Student: Which surface does this minibinder cover on its target, the PqqD family peptide modification chaperone from Pseudomonadota?

Target: MAASLFSASWYRVAPLRLRLRSHAEIHRQRFRGEVWYVLQDHQTGRFHRLSPSANLMMSLMDGRRTIAAIWDLVGQKSGDDPPTQDEVISLLSQLHSSDLLQGEMPPTSMNWASAPLPPCAEIF

Starting binder: SLKIMPDPGLYADLIRAARRARSPEDLRRRIREAWRRYSDPDGEPELEPDFLESIVAGVLRVVREER

Co-folded model of the target and the binder:
């Protein structure tokens, strides 16, 4: 069963202009000839591993582009595996819950769409 | 395709390394070992020097703030 590309909750995040907090730093690492991305949270000392698509999306978050514009750009670069809108919402929800986002937040920031319910952001 | 995964086990191991290290060299050795266990347990060392130093500074700050 193919996952839907679109989310009924998209309107909540689509117009937002977000960026990572300054204490979030992404490192590019090579493991056995492959490139990996690691987010280091200097405020907590914790680390998060990122898929290449997540890294691309987060690198485009400059506080000026909307989430919708970024989603379009990432989809254009993703070939046969574009991110779904629910995946974007889930990523943003996890970044928000980890205090890694700044900028304009949705009016219901305590109720980030239903993105945390799907465990699709639990990662390898 | 958008994935983000926390690494709580790695964090715990790095903090433990900072608490147990007996010298600056020992700290870096312990951090490299902890990192290797989570990234590539049988692989070659992969930490770039700048990233290693960032980890060192981070874990020392966390341990210092616990006092």
């Amino acid at each position: 069963m193919a996952a839907s590309l679109f989310s009924a909750s998209w309107y909540r995040v689509a117009p937002l202009r977000l960026r990572l907090r300054s204490h979030a730093e992404i490192h590019r690492q090579r493991f056995r000839g492959e490139v990996w991305y690691v987010l280091q949270d200097h405020q907590t000392g914790r680390f998060h591993r990122l898929s290449p698509s997540a890294n691309l999306m987060m690198s485009l978050m400059d506080g000026r582009r909307t989430i919708a514009a970024i989603w379009d750009l990432v989809g254009q670069k993703s070939g046969d595996d574009p991110p779904t809108q629910d995946e974007v919402i889930s990523l943003l929800s996890q970044l928000h819950s980890s205090d890694l986002l700044q900028g304009e937040m949705p009016p219901t920031s305590m109720n980030w769409a239903s993105a945390p319910l799907p465990p699709c952001a639990e990662i390898f | 395709s958008l994935k983000i995964m926390p690494d709580p086990g790695l964090y715990a191991d790095l903090i433990r390394a900072a608490r147990r290290a007996r010298s600056p060299e020992d700290l870096r050795r312990r951090i490299r070992e902890a990192w290797r266990r989570y990234s590539d347990p049988d692989g070659e060392p992969e930490l770039e020097p700048d990233f290693l130093e960032s980890i060192v500074a981070g874990v020392l700050r966390v341990v210092r703030e616990e006092r």

Tutor: It pairs with a target strand, reaches the neighboring helices, and lays its own helices across the target's sheet. All structures and binding effects here are computed, and none has been tested experimentally.

Student: What does the binder change I4E do in round one?

Tutor: Computed binding goes down sharply. I4 nestles among the target's H48, L50, L91, Q94 and L95, a largely nonpolar patch where burying a charge is probably costly. The variant cannot be placed reliably, so the starting design remains the baseline.

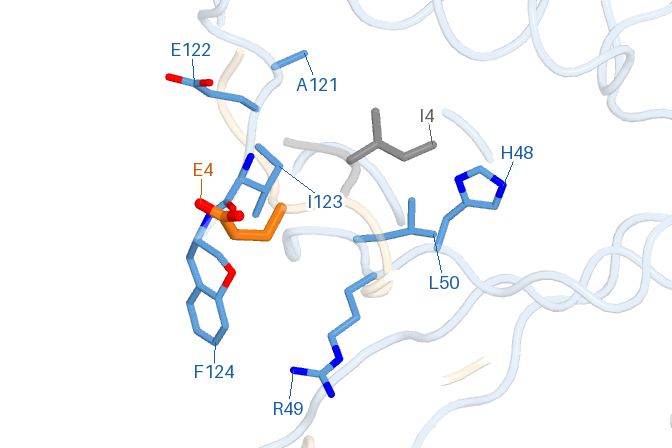
I4E overlaid on the earlier pose near target H48, R49 and L50, with the old side chain gray, the new one orange and target residues blue. Throughout, dashed lines are the polar contacts of just the one model drawn; the text follows the consensus of the predictions, so the two can differ.

Student: And W35I in round two?

Tutor: It is expected to hurt badly. The tryptophan rests against the target's V38 and F47, and isoleucine may be too small to replace it, though there is no dependable pose to confirm that.

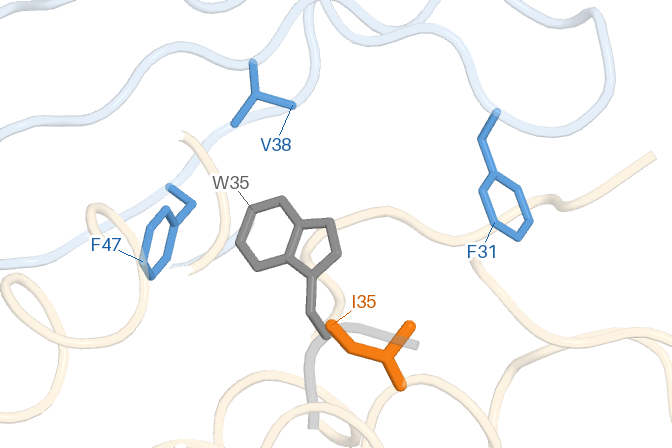
W35I with target F31, V38 and F47.

Student: Round three combines L2F, S39T and F51L. What happens?

Tutor: The trio scores far below the baseline. F2 adds the target's M57 and L91 to leucine's contacts, but L51 loses target F47, and T39 gives up a glancing contact with target F31. Losing the aromatic pairing may matter, but this round cannot separate the changes.

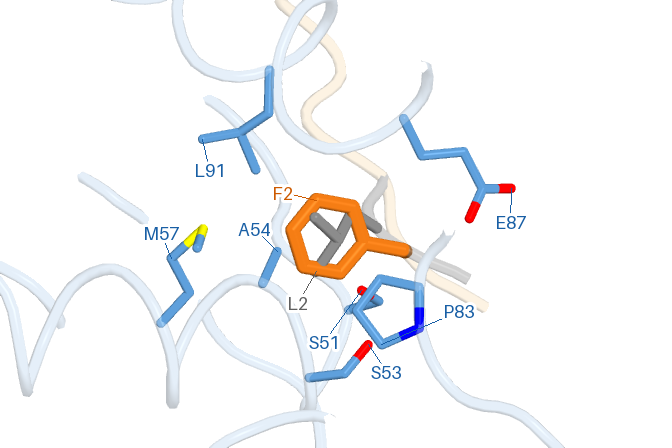
L2F with target S53, M57, P83 and L91.

Student: What about E46I in round four?

Tutor: Computed binding is about level. The glutamate only grazes the target's Q29, R30 and F31, and isoleucine grazes the first two, so little seems at stake in this loop position. The baseline stays.

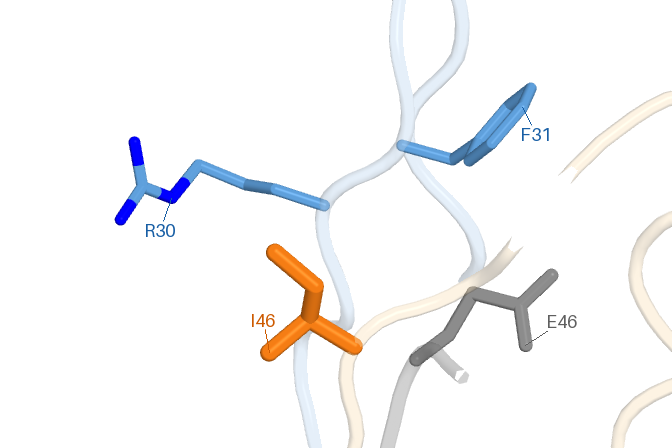
E46I with target R30 and F31.

Student: How do M5V, Y11H and W35V fare in round five?

Tutor: Together they are expected to hurt greatly. V5 keeps the backbone hydrogen bond to target R49, and H11 stays against target G45 and R46. V35 loses tryptophan's contacts with target V38 and F47, a plausible cause given round two, though it is not isolated.

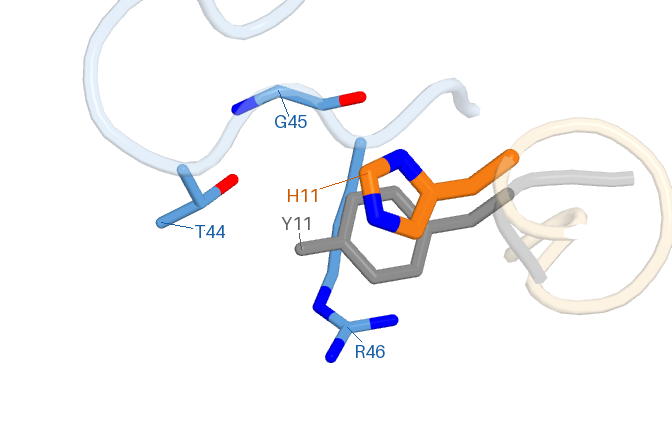
Y11H with target T44, G45 and R46.

Student: And P6L, Y11R and L47I in round six?

Tutor: This set scores above the baseline and is carried forward. Where proline skims the target's F47 and H48, L6 settles against its R46 and H48. R11 keeps tyrosine's contacts with target G45 and R46 and adds a hydrogen bond to the backbone of target T44. I47, like leucine, only brushes target Q29. Added packing and hydrogen bonding could both contribute, but no single change can take the credit.

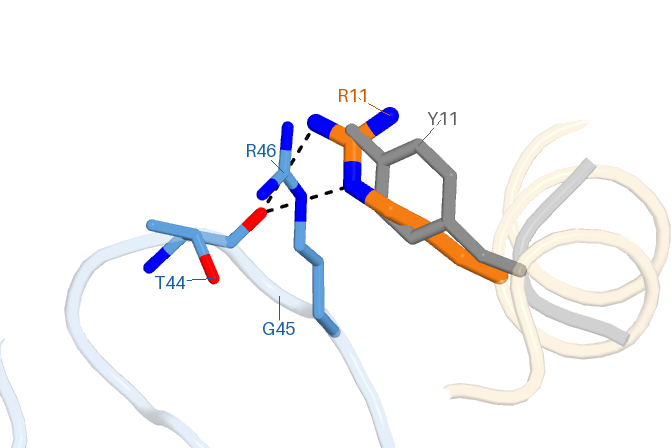
Y11R with target T44, G45 and R46.

Student: What does P8E do in round seven?

Tutor: Computed binding goes up. The proline, in the binder's first helix, has no lasting target contact, whereas glutamate forms a salt bridge with target R46. That pairing of opposite charges likely explains the gain, and E8 joins the baseline.

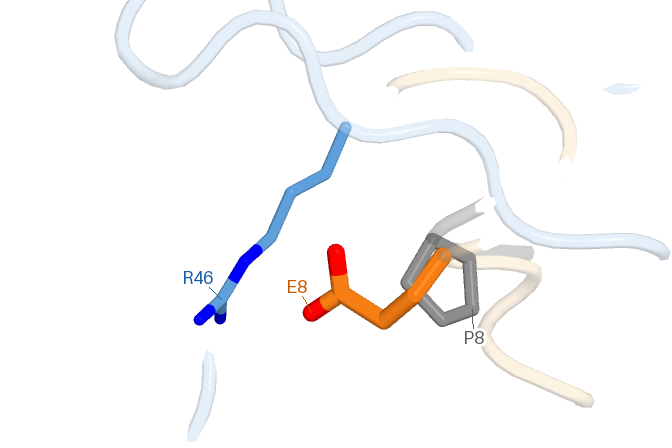
P8E with target R46.

Student: And L60R in round eight?

Tutor: It scores about even with the baseline and is not kept. Neither side chain at this position in the third helix engages the target steadily, which may be why the charge is tolerated.

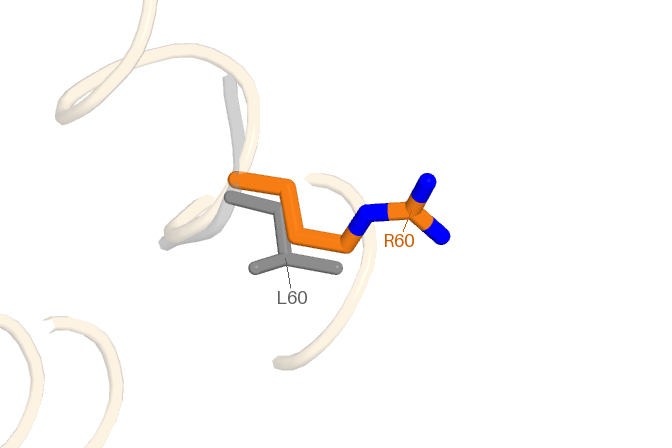
L60R, with no target residue close enough to draw.

Student: Round nine brings K3A, M5P and G58T. How does it go?

Tutor: Computed binding goes down steeply, and no trustworthy pose emerges. In the baseline, K3 and M5 pair backbone to backbone with the target's S51 and R49, while binder G58 has no stable contact. Proline lacks an amide hydrogen and fits strands poorly, making it a suspect, but any of the three could contribute.

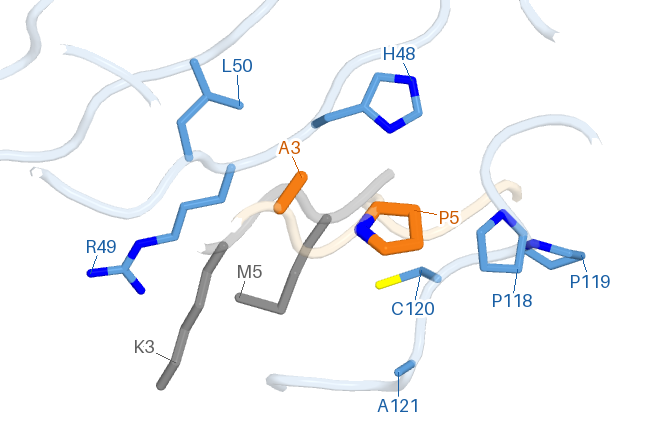
M5P and K3A with target H48, R49, L50 and C120.

Student: Round ten tries I4E on the current baseline. What results?

Tutor: It scores far below the baseline again. E4 makes a backbone hydrogen bond with target R49 but gives up isoleucine's packing around target L50, L91 and L95. Binder S1 also loses its hydrogen bonds, suggesting that the nonpolar side chain helps seat the whole N-terminus.

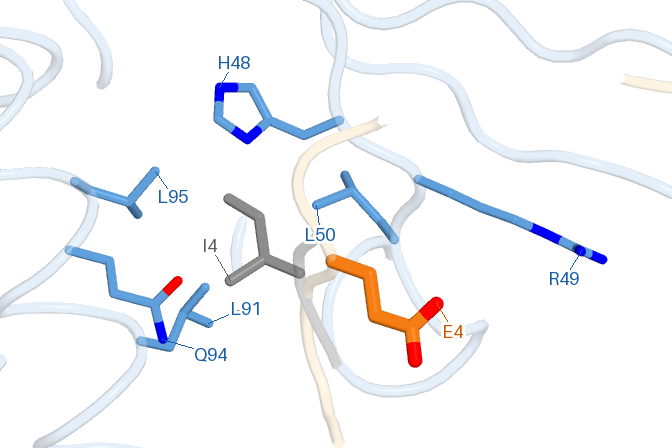
I4E with target H48, R49, L50, L91, Q94 and L95.

Student: What about F51L alone in round eleven?

Tutor: It is expected to hurt. From the third helix, phenylalanine spans the target's H27, Q29 and F47, while leucine reaches only H27. The broad ring seems better suited to covering this face of the sheet.

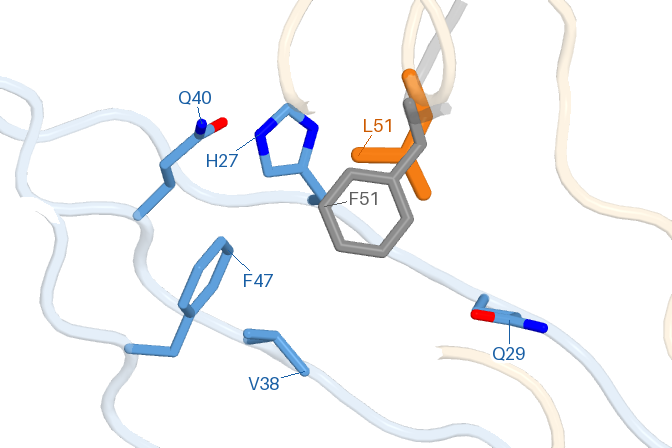
F51L with target H27, Q29 and F47.

Student: And M5P alone in round twelve?

Tutor: Computed binding goes down a long way. The backbone bond to target R49 disappears, the binder shifts, and P5 merely brushes target C120. Binder S1 loses its hydrogen bonds too. This fits disrupted strand pairing, which could also account for round nine.

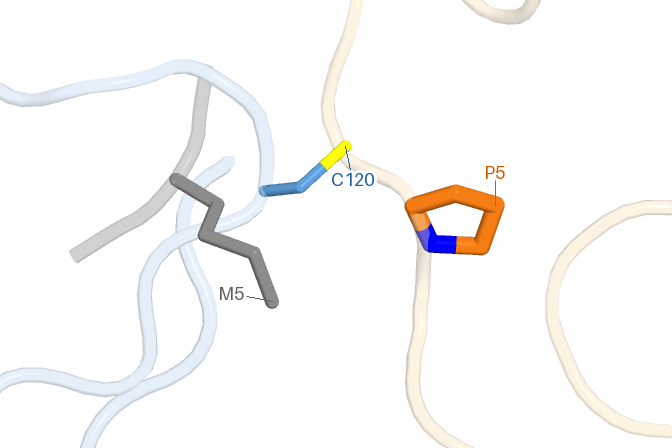
M5P near target C120, with the old binder overlaid on the new pose.

Student: How does Y38L do in round thirteen?

Tutor: It scores below the baseline. The tyrosine, on the second helix, both lies against target R49 and hydrogen bonds to it. Leucine has neither ring nor hydroxyl and only skims the target's F31, R32 and R49, which probably explains the drop.

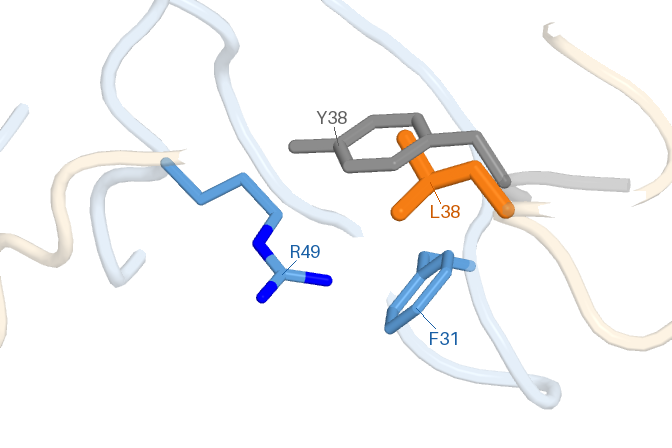
Y38L with target F31 and R49.

Student: What does L2F do by itself in round fourteen?

Tutor: Computed binding hardly moves, so L2 stays. Phenylalanine keeps the contacts with target S53, A54, P83, E87 and V88 and adds M57 and L91. Binder S1 rearranges its hydrogen bonds, however, perhaps offsetting the extra packing.

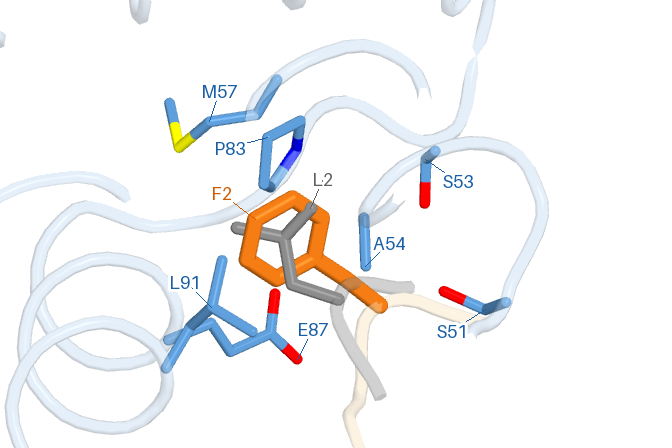
L2F with target S53, A54, M57, P83, E87 and L91.

Student: And I4E, V59M and L60R in round fifteen?

Tutor: The combination is expected to hurt severely. The binder shifts, E4 only grazes target F47 and H48, and binder S1 loses its hydrogen bonds. M59 gains contact with target G45, while R60 has no steady partner. Given its showing alone, I4E is the likeliest cause.

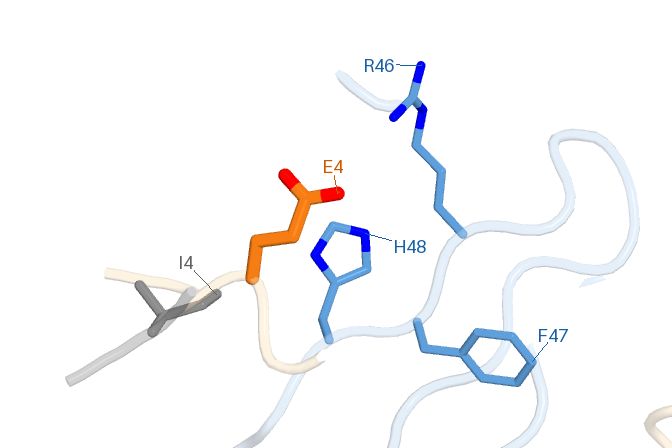
I4E near target R46, F47 and H48, with the old binder overlaid on the new pose.

Student: What about K3A in round sixteen?

Tutor: It scores roughly level, and the baseline is unchanged. Alanine preserves both hydrogen bonds to target S51. They use the binder's backbone, so the lysine side chain appears dispensable.

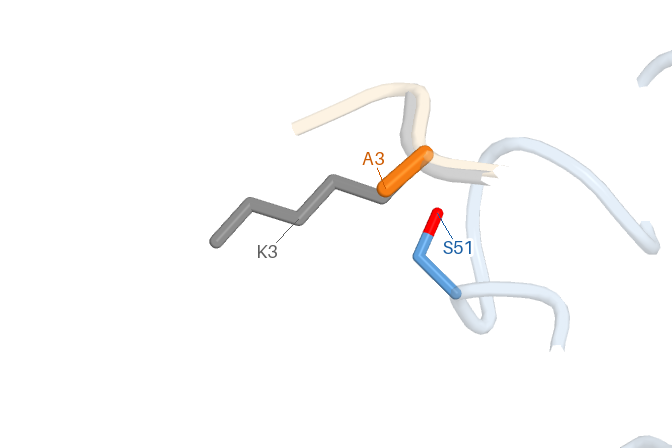
K3A with target S51.

Student: How do S1V, S39L and P41S fare in round seventeen?

Tutor: Computed binding goes down heavily. V1 keeps the backbone bonds to target S51 and E87, but trades serine's bond to the backbone of target D81 for packing against target S53 and P83. L39 meets target F31 as serine does, and binder position 41 still has no stable contact. Losing the S1 hydroxyl may matter, but the contacts do not clearly explain so large a drop.

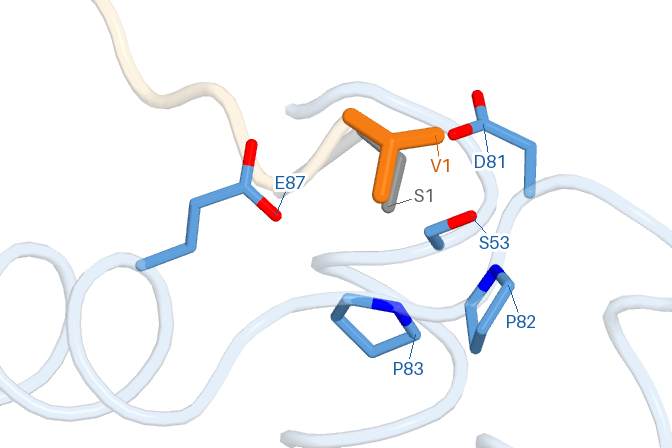
S1V with target S53, D81, P83 and E87.

Student: Which design comes out best overall?

Tutor: The one from round seven, carrying P6L, P8E, Y11R and L47I. It scores above the start, and its interface is predicted with confidence.

Final binder: SLKIMLDEGLRADLIRAARRARSPEDLRRRIREAWRRYSDPDGEPEIEPDFLESIVAGVLRVVREER

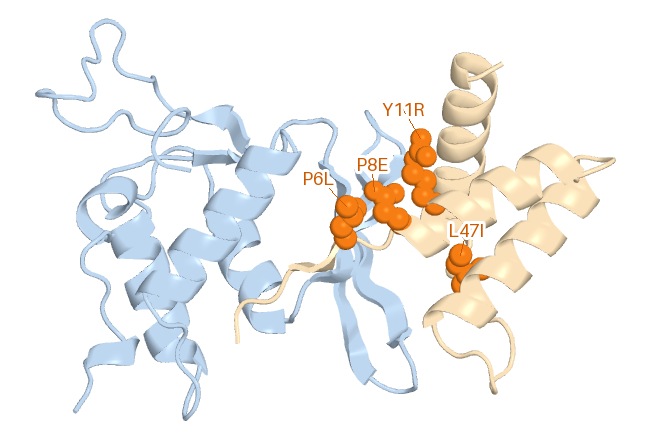
The final complex, with the target pale blue, the binder pale orange and side chains that differ from the start as orange spheres.

Student: So what does this target want from a binder?

Tutor: The predictions favor an extended segment whose backbone, at positions 3, 5 and 7, pairs with the target's S51, R49 and F47, with nonpolar I4 tucked against target L50, L91 and L95. Over the sheet, they prefer the binder's aromatic W35, Y38 and F51 to the smaller aliphatic replacements tried.

They also favor glutamate at binder position 8, opposite target R46, and binder L6, R11 and I47 as a set. Binder position 2 accepts leucine or phenylalanine, and positions 3, 46 and 60 tolerate the replacements tried. Keeping S1 looks prudent, although its role is never isolated. Above all, the predictions argue against a negative charge at binder position 4, proline at 5, and shrinking W35.